Substitutions in a nanobody directed at pyridoxamine 5'-phosphate oxidase

The target is a bacterial pyridoxamine 5'-phosphate oxidase.

Target sequence: MKLEQYFATTKGTGVMATCDGKGEVNTAIYSRPHVLGKDEVAFIMLDRRSHANLMENQQACYLFLEEGHAYQGLRLYMSFLDENTDQELIRSMSRRPKRPDEGEQEKKFLVRFRVNKVLNLLGGEQKTLE

Starting nanobody, numbered sequentially along the chain: QVQLQESGGGLVQPGGSLRLSCTASESILRLLVMGWYRQISGKERELVARIAISSGVTDYSDSVKGRFTITRDNTKNTVYLQMNSLKRGDTAVYYCNAKAFVRGESESIWGQGTQVTVSS

The two are predicted to dock like this:
């Protein structure tokens, strides 16, 4: 499957799972990723629990539930690669101007991930990336 | 090194239209944001329009909203600026710009520029 095409045409709700160095799990809502290549994505993240966890443990899972009636979607298993802190660039990429709980000058991170594995939301069927 | 090639500039009467094109030498998926800046003679280069390549989110300067439209074709590695209802004040050199992801800070890539002249 082509992630760029999928996320360009598919709406839904995303949840990112992370854990700290001790294995304590956190989940948070994240909009669809910015696709950078067949197996690379980026997310805009605030300096909160999910981002702090990635600094200790570089693995994440992004669960994406498609809008609609069929309980369809994906799970992206991802590894942290690096990050960019250019605030103007990040603002220009944002689908939303501001979150309800976001501070006016709260620092953002554009975090790049390798997508290691993609599963269907239900059933666990693995999708081949192209 | 990614290279940007602009085309589509020229001379047009007030109220007319032009379409600018900017083609990248490589896939634009690795270019986070592409867009157009312009330099009006005697002034600093200013944002005209930009588009996030993955999401399609757009941003326009107030002076061009409702008249200019930026679009992208990821399969052709090209962004377009449709310029309608052109005014004499739109006369400028128009530069294509791209921002590539690098660790820490973004790097700007610039085209050579294309002249747009709105004159009766």
């Amino acid at each position: 499957m082509k992630l760029e095409q999928y996320f360009a045409t598919t709406k839904g709700t995303g949840v990112m799972a992370t854990c700290d160095g001790k294995g304590e799990v956190n989940t948070a809502i994240y909009s669809r990723p910015h696709v950078l290549g067949k197996d690379e994505v980026a997310f805009i993240m605030l300096d909160r629990r999910s981002h702090a966890n990635l600094m200790e443990n570089q693995q994440a899972c992004y669960l994406f539930l498609e809008e609609g009636h069929a309980y369809q979607g994906l799970r992206l298993y991802m590894s942290f690669l690096d990050e960019n802190t250019d605030q103007e660039l990040i603002r220009s990429m944002s689908r939303r101007p501001k979150r309800p709980d976001e501070g006016e000058q709260e620092k953002k991170f554009l975090v790049r991930f390798r997508v290691n594995k993609v599963l269907n939301l239900l059933g666990g069927e693995q999708k081949t990336l192209e | 090194q990614v290279q940007l090639q602009e085309s589509g500039g020229g001379l047009v009467q007030p109220g007319g239209s032009l379409r600018l094109s900017c083609t990248a030498s490589e896939s634009i998926l690795r270019l986070l944001v592409m867009g157009w800046y312009r330099q009006i003679s005697g002034k600093e280069r200013e944002l005209v329009a930009r588009i996030a390549i993955s999401s399609g989110v757009t941003d326009y300067s107030d002076s061009v909203k409702g008249r200019f439209t930026i679009t992208r074709d990821n399969t052709k590695n090209t962004v377009y600026l449709q310029m309608n209802s052109l005014k004499r004040g739109d006369t400028a050199v128009y530069y294509c710009n791209a921002k590539a992801f690098v660790r820490g800070e973004s790097e700007s890539i610039w085209g050579q520029g294309t002249q747009v002249t709105v004159s009766s």

All structures and binding outcomes described here are computational predictions, and none comes from an experiment.

Candidate 1. The substitutions L29Y and R30V alter CDR1 of the starting design, the first incumbent. Binder Leu29 rests against target Glu4, while binder Arg30 forms a salt bridge with target Glu40 and lies near target Arg112. Relative to the incumbent, the pair weakens the predicted association and is discarded. Val30 reaches target Leu36, but Tyr29 finds no stable partner and some CDR3 contacts lapse. Losing the salt bridge may contribute, although the two substitutions cannot be judged separately.

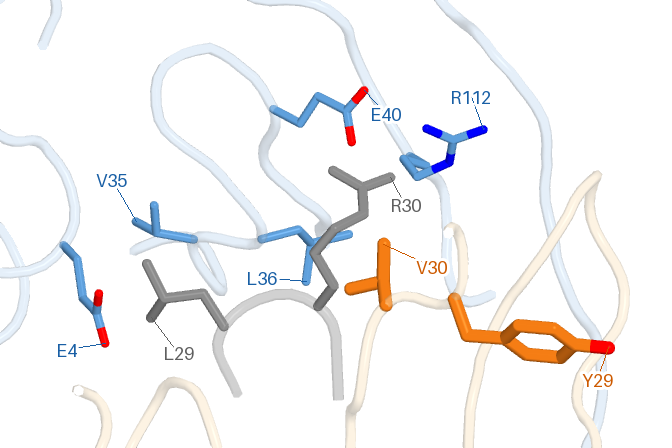
R30V and L29Y near target Glu4, Leu36, Glu40 and Arg112, with old side chains in gray, new ones in orange and target residues in blue. In every panel, a dashed line is a polar contact in that particular model; the text follows the consensus of the predictions, so the two can differ.

Candidate 2. L32K and F101R place positive charges in CDR1 and CDR3. Binder Leu32 touches target Leu89 and Met93, and binder Phe101 lies across target Asp82, Glu83, Asn84, Leu110 and Arg112. When both are introduced, predicted binding is greatly weakened, and the incumbent stays. The variant cannot be placed reliably on the target. Burying a charge against nonpolar side chains is costly, which could explain trouble at either position.

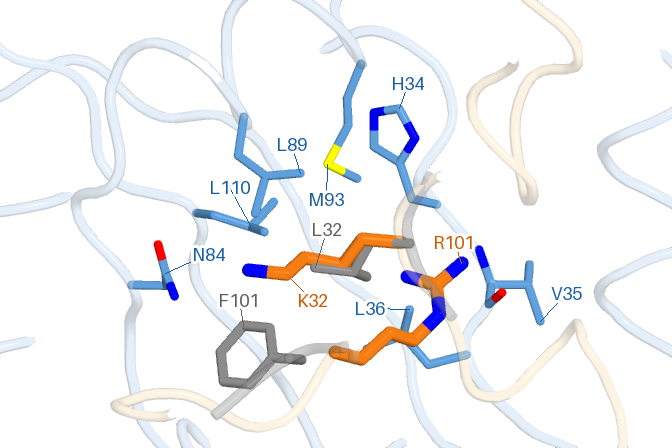
F101R and L32K laid onto the earlier design's pose, with target residues including Leu36, Asn84, Leu89, Met93 and Leu110.

Candidate 3. S106K replaces a CDR3 serine that hydrogen-bonds to target Asn84 and Asp86. The substitution is predicted to render the binder far less potent at binding than the incumbent, and it is dropped. No dependable bound arrangement emerges. Lysine might seem a natural partner for Asp86, but its long, charged side chain may fit poorly in a site that also borders target Leu89.

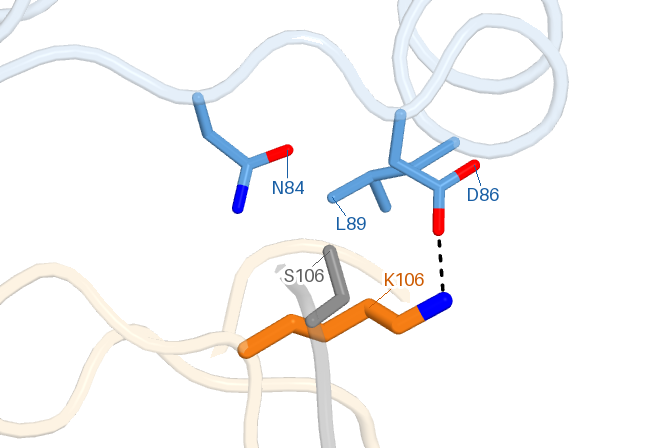
S106K with target Asn84, Asp86 and Leu89.

Candidate 4. E105D shortens an acidic CDR3 residue that only grazes target Asn84. Relative to the incumbent, it does not appreciably alter the computed association, so Glu105 remains. Asp105 makes a backbone hydrogen bond to Asn84, and binder Arg103 meets target Asp82, but the new carboxylate sits near that of target Asp86. The added contacts and the repulsion may cancel.

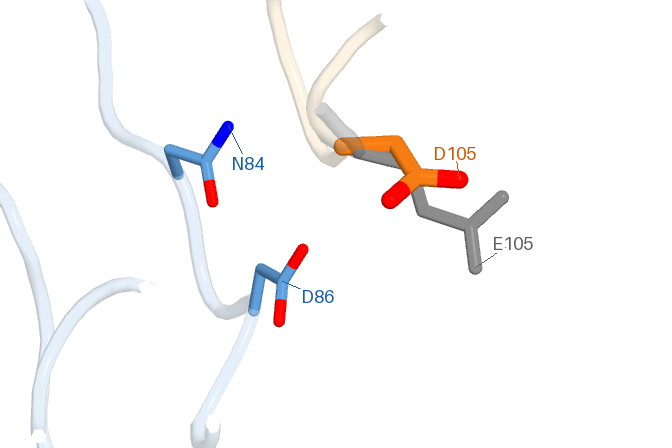
E105D with target Asn84 and Asp86.

Candidate 5. L29I and F101M change the binder leucine beside target Glu4 and the binder phenylalanine covering target Asp82, Glu83, Asn84, Leu110 and Arg112. When they are introduced, predicted binding improves, and this candidate becomes the incumbent. Ile29 keeps Glu4 and adds target Leu36, while Met101 retains the partners of the ring it replaces. Binder Gly104 gains backbone hydrogen bonds to Asp82 and Asn84, although binder Val33 loses target Leu89 and binder Ser106 loses its bond to Asn84. A flexible methionine may let CDR3 settle against the target strand, but either substitution could account for the gain.

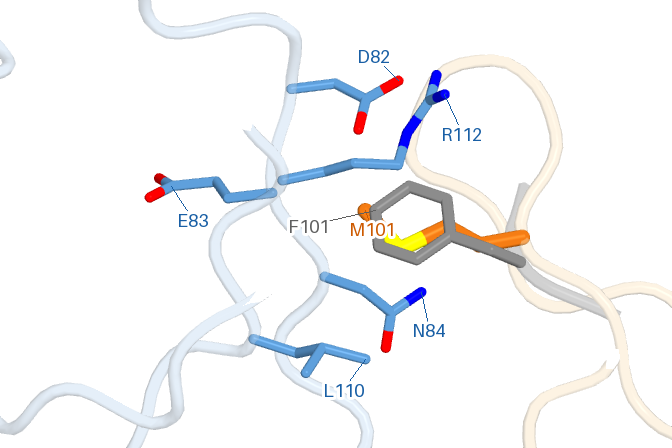
F101M with target Asp82, Glu83, Asn84, Leu110 and Arg112.

Candidate 6. S55V and S106Y enlarge two binder serines. Ser55 in CDR2 lies against target Arg95, and Ser106 now only brushes target Asn84, Asp86 and Leu89. The pair is expected to make the binder much less potent at binding, and neither change is kept. The model gives no trustworthy placement. Tyrosine may be too bulky for its site, or valine may suit the polar surroundings of Arg95 poorly.

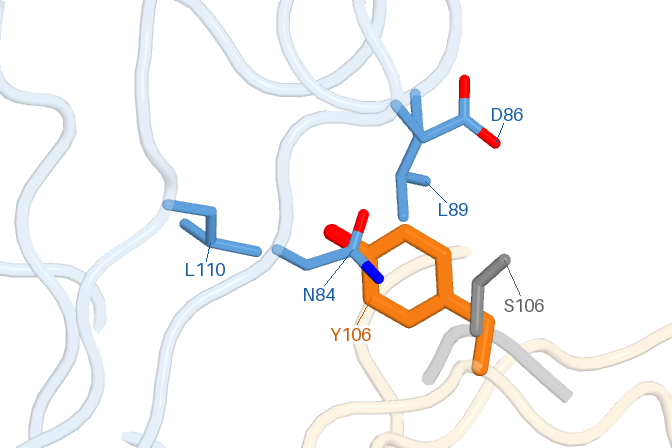
S106Y with target Asn84, Asp86, Leu89 and Leu110.

Candidate 7. L32R acts alone on a binder leucine that, in the incumbent, nestles among target Leu36, Leu89, Met93 and Leu110. The substitution sharply weakens the predicted association, so Leu32 is retained. The bound geometry becomes too uncertain for new contacts to be assigned. Leucine's partners are all hydrophobic, and arginine would probably have to shed water among them with little compensation.

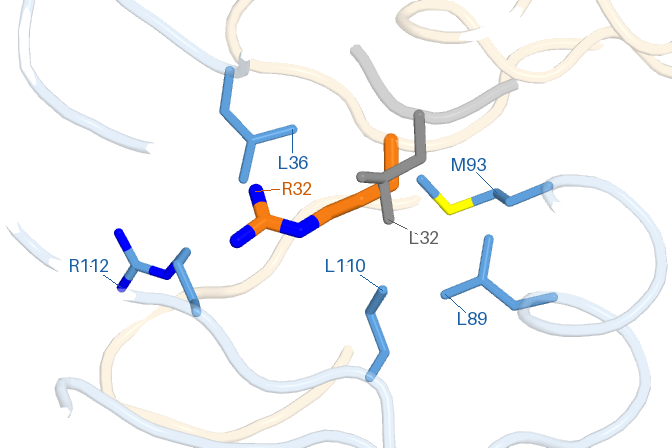
L32R with target Leu36, Leu89, Met93, Leu110 and Arg112.

Candidate 8. G104K adds a long side chain to the CDR3 glycine whose backbone hydrogen-bonds to target Asp82 and Asn84. When it is introduced into the incumbent, modelled binding is greatly weakened, and the change is rejected. Lys104 merely skims target Asp82, Glu83 and Asn84, and the hydrogen bonds are gone. The close approach or backbone shape that glycine allows appears to matter more than a positive charge near these acidic residues.

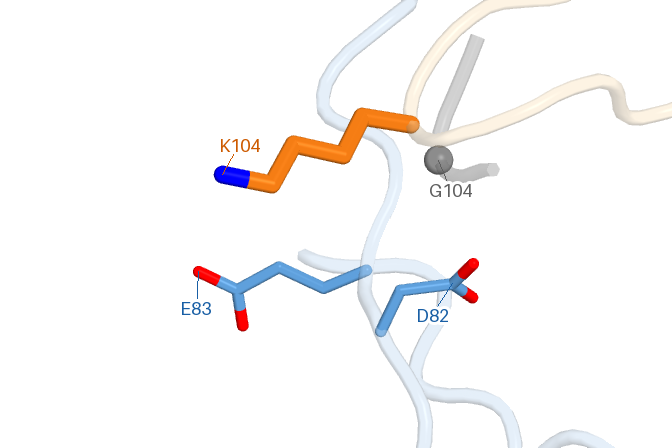
G104K with target Asp82 and Glu83.

Candidate 9. G104S puts a much smaller side chain on the same glycine, again at the backbone contact with target Asp82 and Asn84. It is predicted to leave the binder less potent at binding than the incumbent, and Gly104 stays. Ser104 preserves the bond to Asn84 but loses that to Asp82. The penalty is milder than with lysine, which suggests that even a small side chain disturbs the loop and a large one disturbs it more.

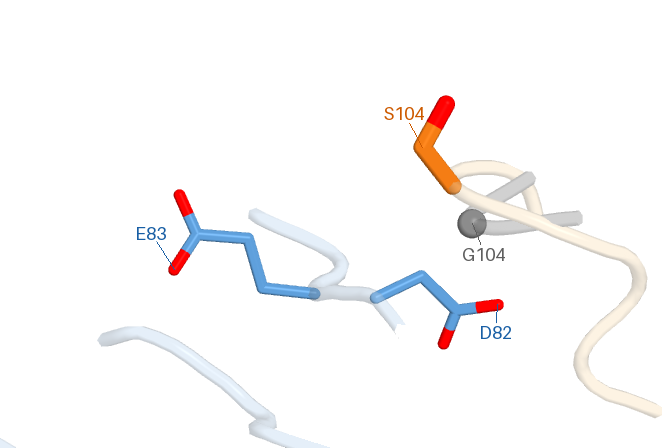
G104S with target Asp82 and Glu83.

Candidate 10. I29S removes the CDR1 side chain that touches target Glu4 and Leu36. The computed association is essentially unaltered, and the incumbent keeps Ile29. Ser29 has no persistent partner, and contacts shift elsewhere. Binder Arg30, Val33 and Ala52 pick up target Arg112, Leu89 and Met93, respectively, while binder Leu32 and Lys99 leave Leu89 and binder Arg50 leaves target Ser92. The packing at position 29 therefore seems dispensable, which hints that Met101 matters more in candidate 5.

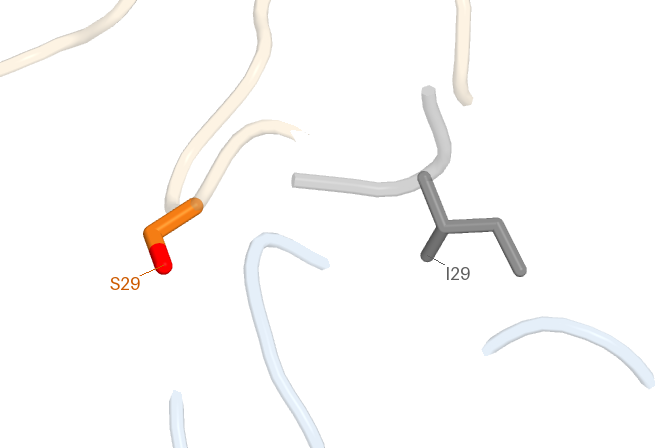
I29S, with the old binder laid onto the new pose and no target residue near enough to be drawn.

Candidate 11. S55N gives an amide to the CDR2 position that rests on target Arg95. When it is introduced, predicted binding improves, and Asn55 is carried forward in a new incumbent. Asn55 hydrogen-bonds to the backbone of target Met93 and uses its own backbone to bond to Arg95. Nearby, binder Ser54 gains a hydrogen bond to target His34, and binder Val33 and Ala52 meet target Leu89 and Met93, respectively. The longer polar side chain probably anchors CDR2 where the target helix gives way to a loop.

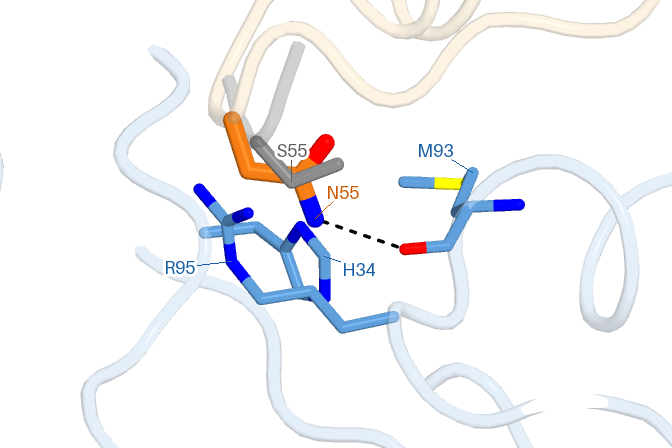
S55N with target His34, Met93 and Arg95.

Candidate 12. I29N and V57E make two hydrophobic binder positions polar. Ile29 contacts target Glu4 and Leu36, and Val57 in CDR2 leans on target Arg95. Relative to the incumbent, the pair greatly weakens the predicted association and is set aside. Asn29 makes only glancing contact. Glu57 forms a salt bridge with Arg95 and binder Ser106 bonds to target Asp86, but binder Asn55 loses its backbone bond to Arg95. Since serine is tolerated at position 29, suspicion falls on Glu57, though it is not tested alone. A new salt bridge evidently need not bring a net gain.

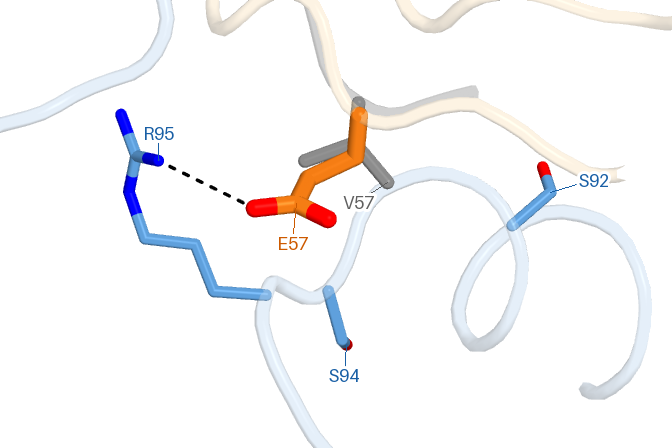
V57E with target Ser92, Ser94 and Arg95.

Candidate 13. V57W and S106H introduce rings at binder Val57, beside target Arg95, and at binder Ser106, in faint contact with target Asn84, Asp86 and Leu89. Together they are expected to render the binder far less potent at binding, and the incumbent stands. No reliable docking arrangement is found. Either rigid ring may crowd its site, but there are no contacts from which to assign the cause.

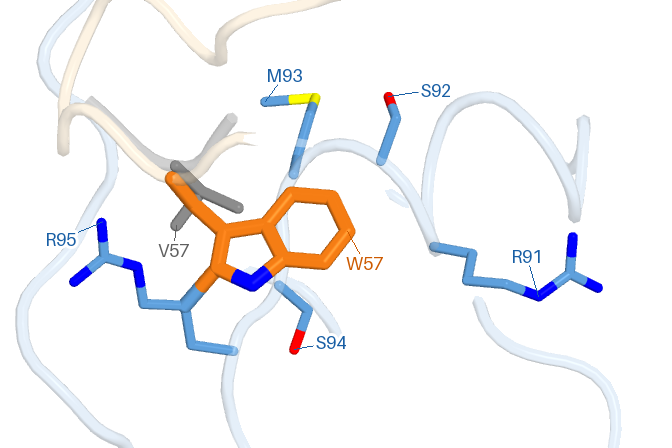
V57W with target Arg91, Ser92, Met93, Ser94 and Arg95.

Candidate 14. S106L puts a branched aliphatic side chain where the binder's serine scarcely reaches target Asn84, Asp86 and Leu89. When it is introduced, modelled binding improves, and the variant becomes the incumbent. Leu106 sits against each of these residues, and binder Val57 gains target Met93. In exchange, binder Leu32 and Lys99 give up Leu89, and binder Met101 gives up target Leu110. Leucine plausibly fills space that serine leaves empty, without the charge of lysine or the rigid rings of tyrosine and histidine.

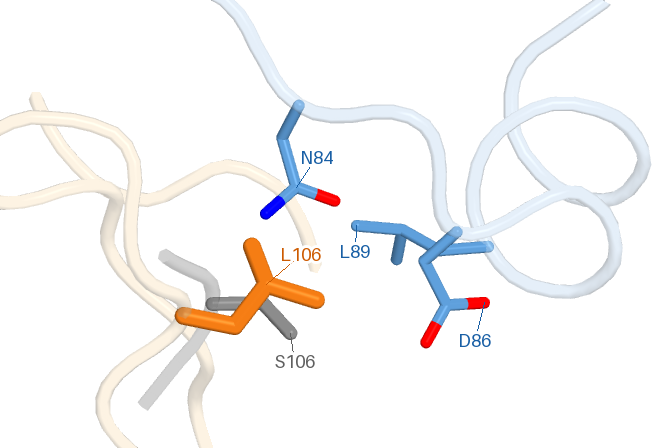
S106L with target Asn84, Asp86 and Leu89.

Candidate 15. M101Y returns an aromatic ring to the CDR3 position that spans target Asp82, Glu83, Asn84 and Arg112. It is predicted to make the binder much less potent at binding than the incumbent, so Met101 stays. Tyr101 holds only Arg112. Binder Arg50 gains packing against target Glu88, but binder Arg103 loses its backbone bond to Asp82, and binder Ile29 and Val57 lose target Leu36 and Met93, respectively. Because phenylalanine is accommodated in the starting design, the difficulty may lie in the added hydroxyl or in the room left by the intervening substitutions.

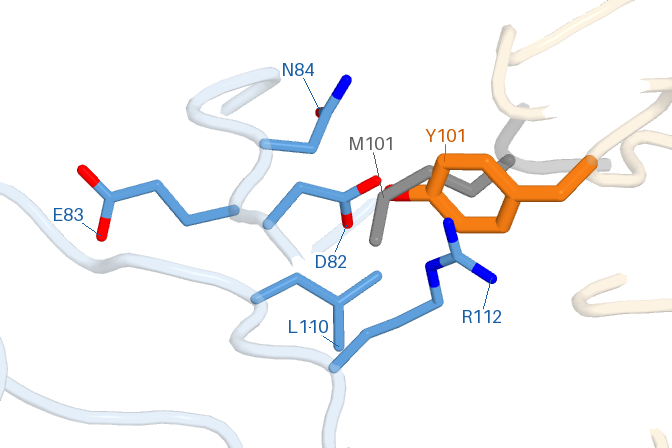
M101Y with target Asp82, Glu83, Asn84, Leu110 and Arg112.

Candidate 16. R30K exchanges one positive side chain for another in CDR1, where Arg30 by now makes only marginal contact with target Leu36. Relative to the incumbent, it leaves the predicted association about the same and is not adopted. Lys30 touches Leu36 just as lightly. A conservative change at such a loosely engaged position probably has little to disturb.

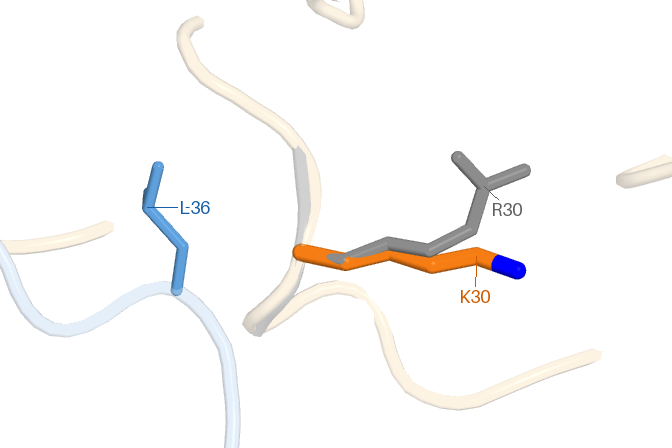
R30K with target Leu36.

Candidate 17. L32M replaces the branched binder side chain lying against target Leu36, Met93 and Leu110 with a longer, unbranched one. When it is introduced, computed binding is weakened, and the incumbent is retained. Met32 keeps those partners and adds target Leu89, but binder Val57 loses Met93 and binder Arg103 loses its backbone bond to target Asp82. Hydrophobicity alone seems insufficient here, and the shape of leucine may help seat the other loops.

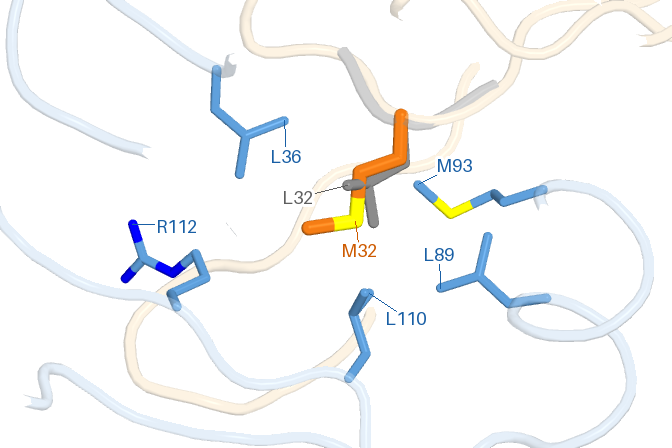
L32M with target Leu36, Leu89, Met93, Leu110 and Arg112.

The best design overall is candidate 14, which carries L29I, S55N, F101M and S106L. It is predicted to bind far better than the starting nanobody, and its interface is modelled with confidence.

Final sequence: QVQLQESGGGLVQPGGSLRLSCTASESIIRLLVMGWYRQISGKERELVARIAISNGVTDYSDSVKGRFTITRDNTKNTVYLQMNSLKRGDTAVYYCNAKAMVRGELESIWGQGTQVTVSS

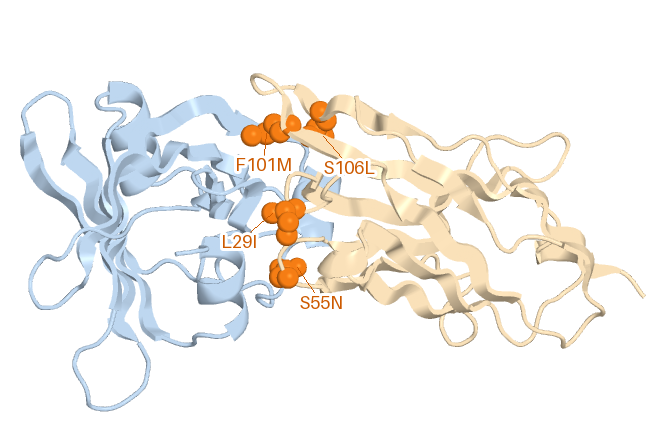
The whole final complex, with the target in pale blue, the binder in pale orange and the side chains that differ from the start as orange spheres.

Against this target, the predictions favor a binder that covers the hydrophobic surface of target Leu36, Leu89, Met93 and Leu110 with moderately sized aliphatic side chains. Leucine is preferred at binder positions 32 and 106, with Val33 alongside. Along the target strand from Asp82 to Asn84, they favor a flexible, nonpolar methionine at binder position 101 and glycine at 104, with the backbone of Arg103 and Gly104 supplying hydrogen bonds.

Around target Met93 and Arg95, the favored CDR2 has a hydrogen-bonding asparagine at position 55 and retains a compact valine at 57. Binder Ser54 bonds to target His34, and binder Arg50 and Asp59 form salt bridges with target Glu88 and Arg91, respectively, although no candidate tests these positions. Binder positions 29 and 30 appear more forgiving, accepting serine and lysine, respectively.

The predictions argue against positive charge at binder positions 32 and 106, methionine at 32, tyrosine at 101 and even a small side chain at 104. Rings at 57 or 106, glutamate at 57, valine at 55 and arginine at 101 are also suspect, but that evidence comes only from paired substitutions.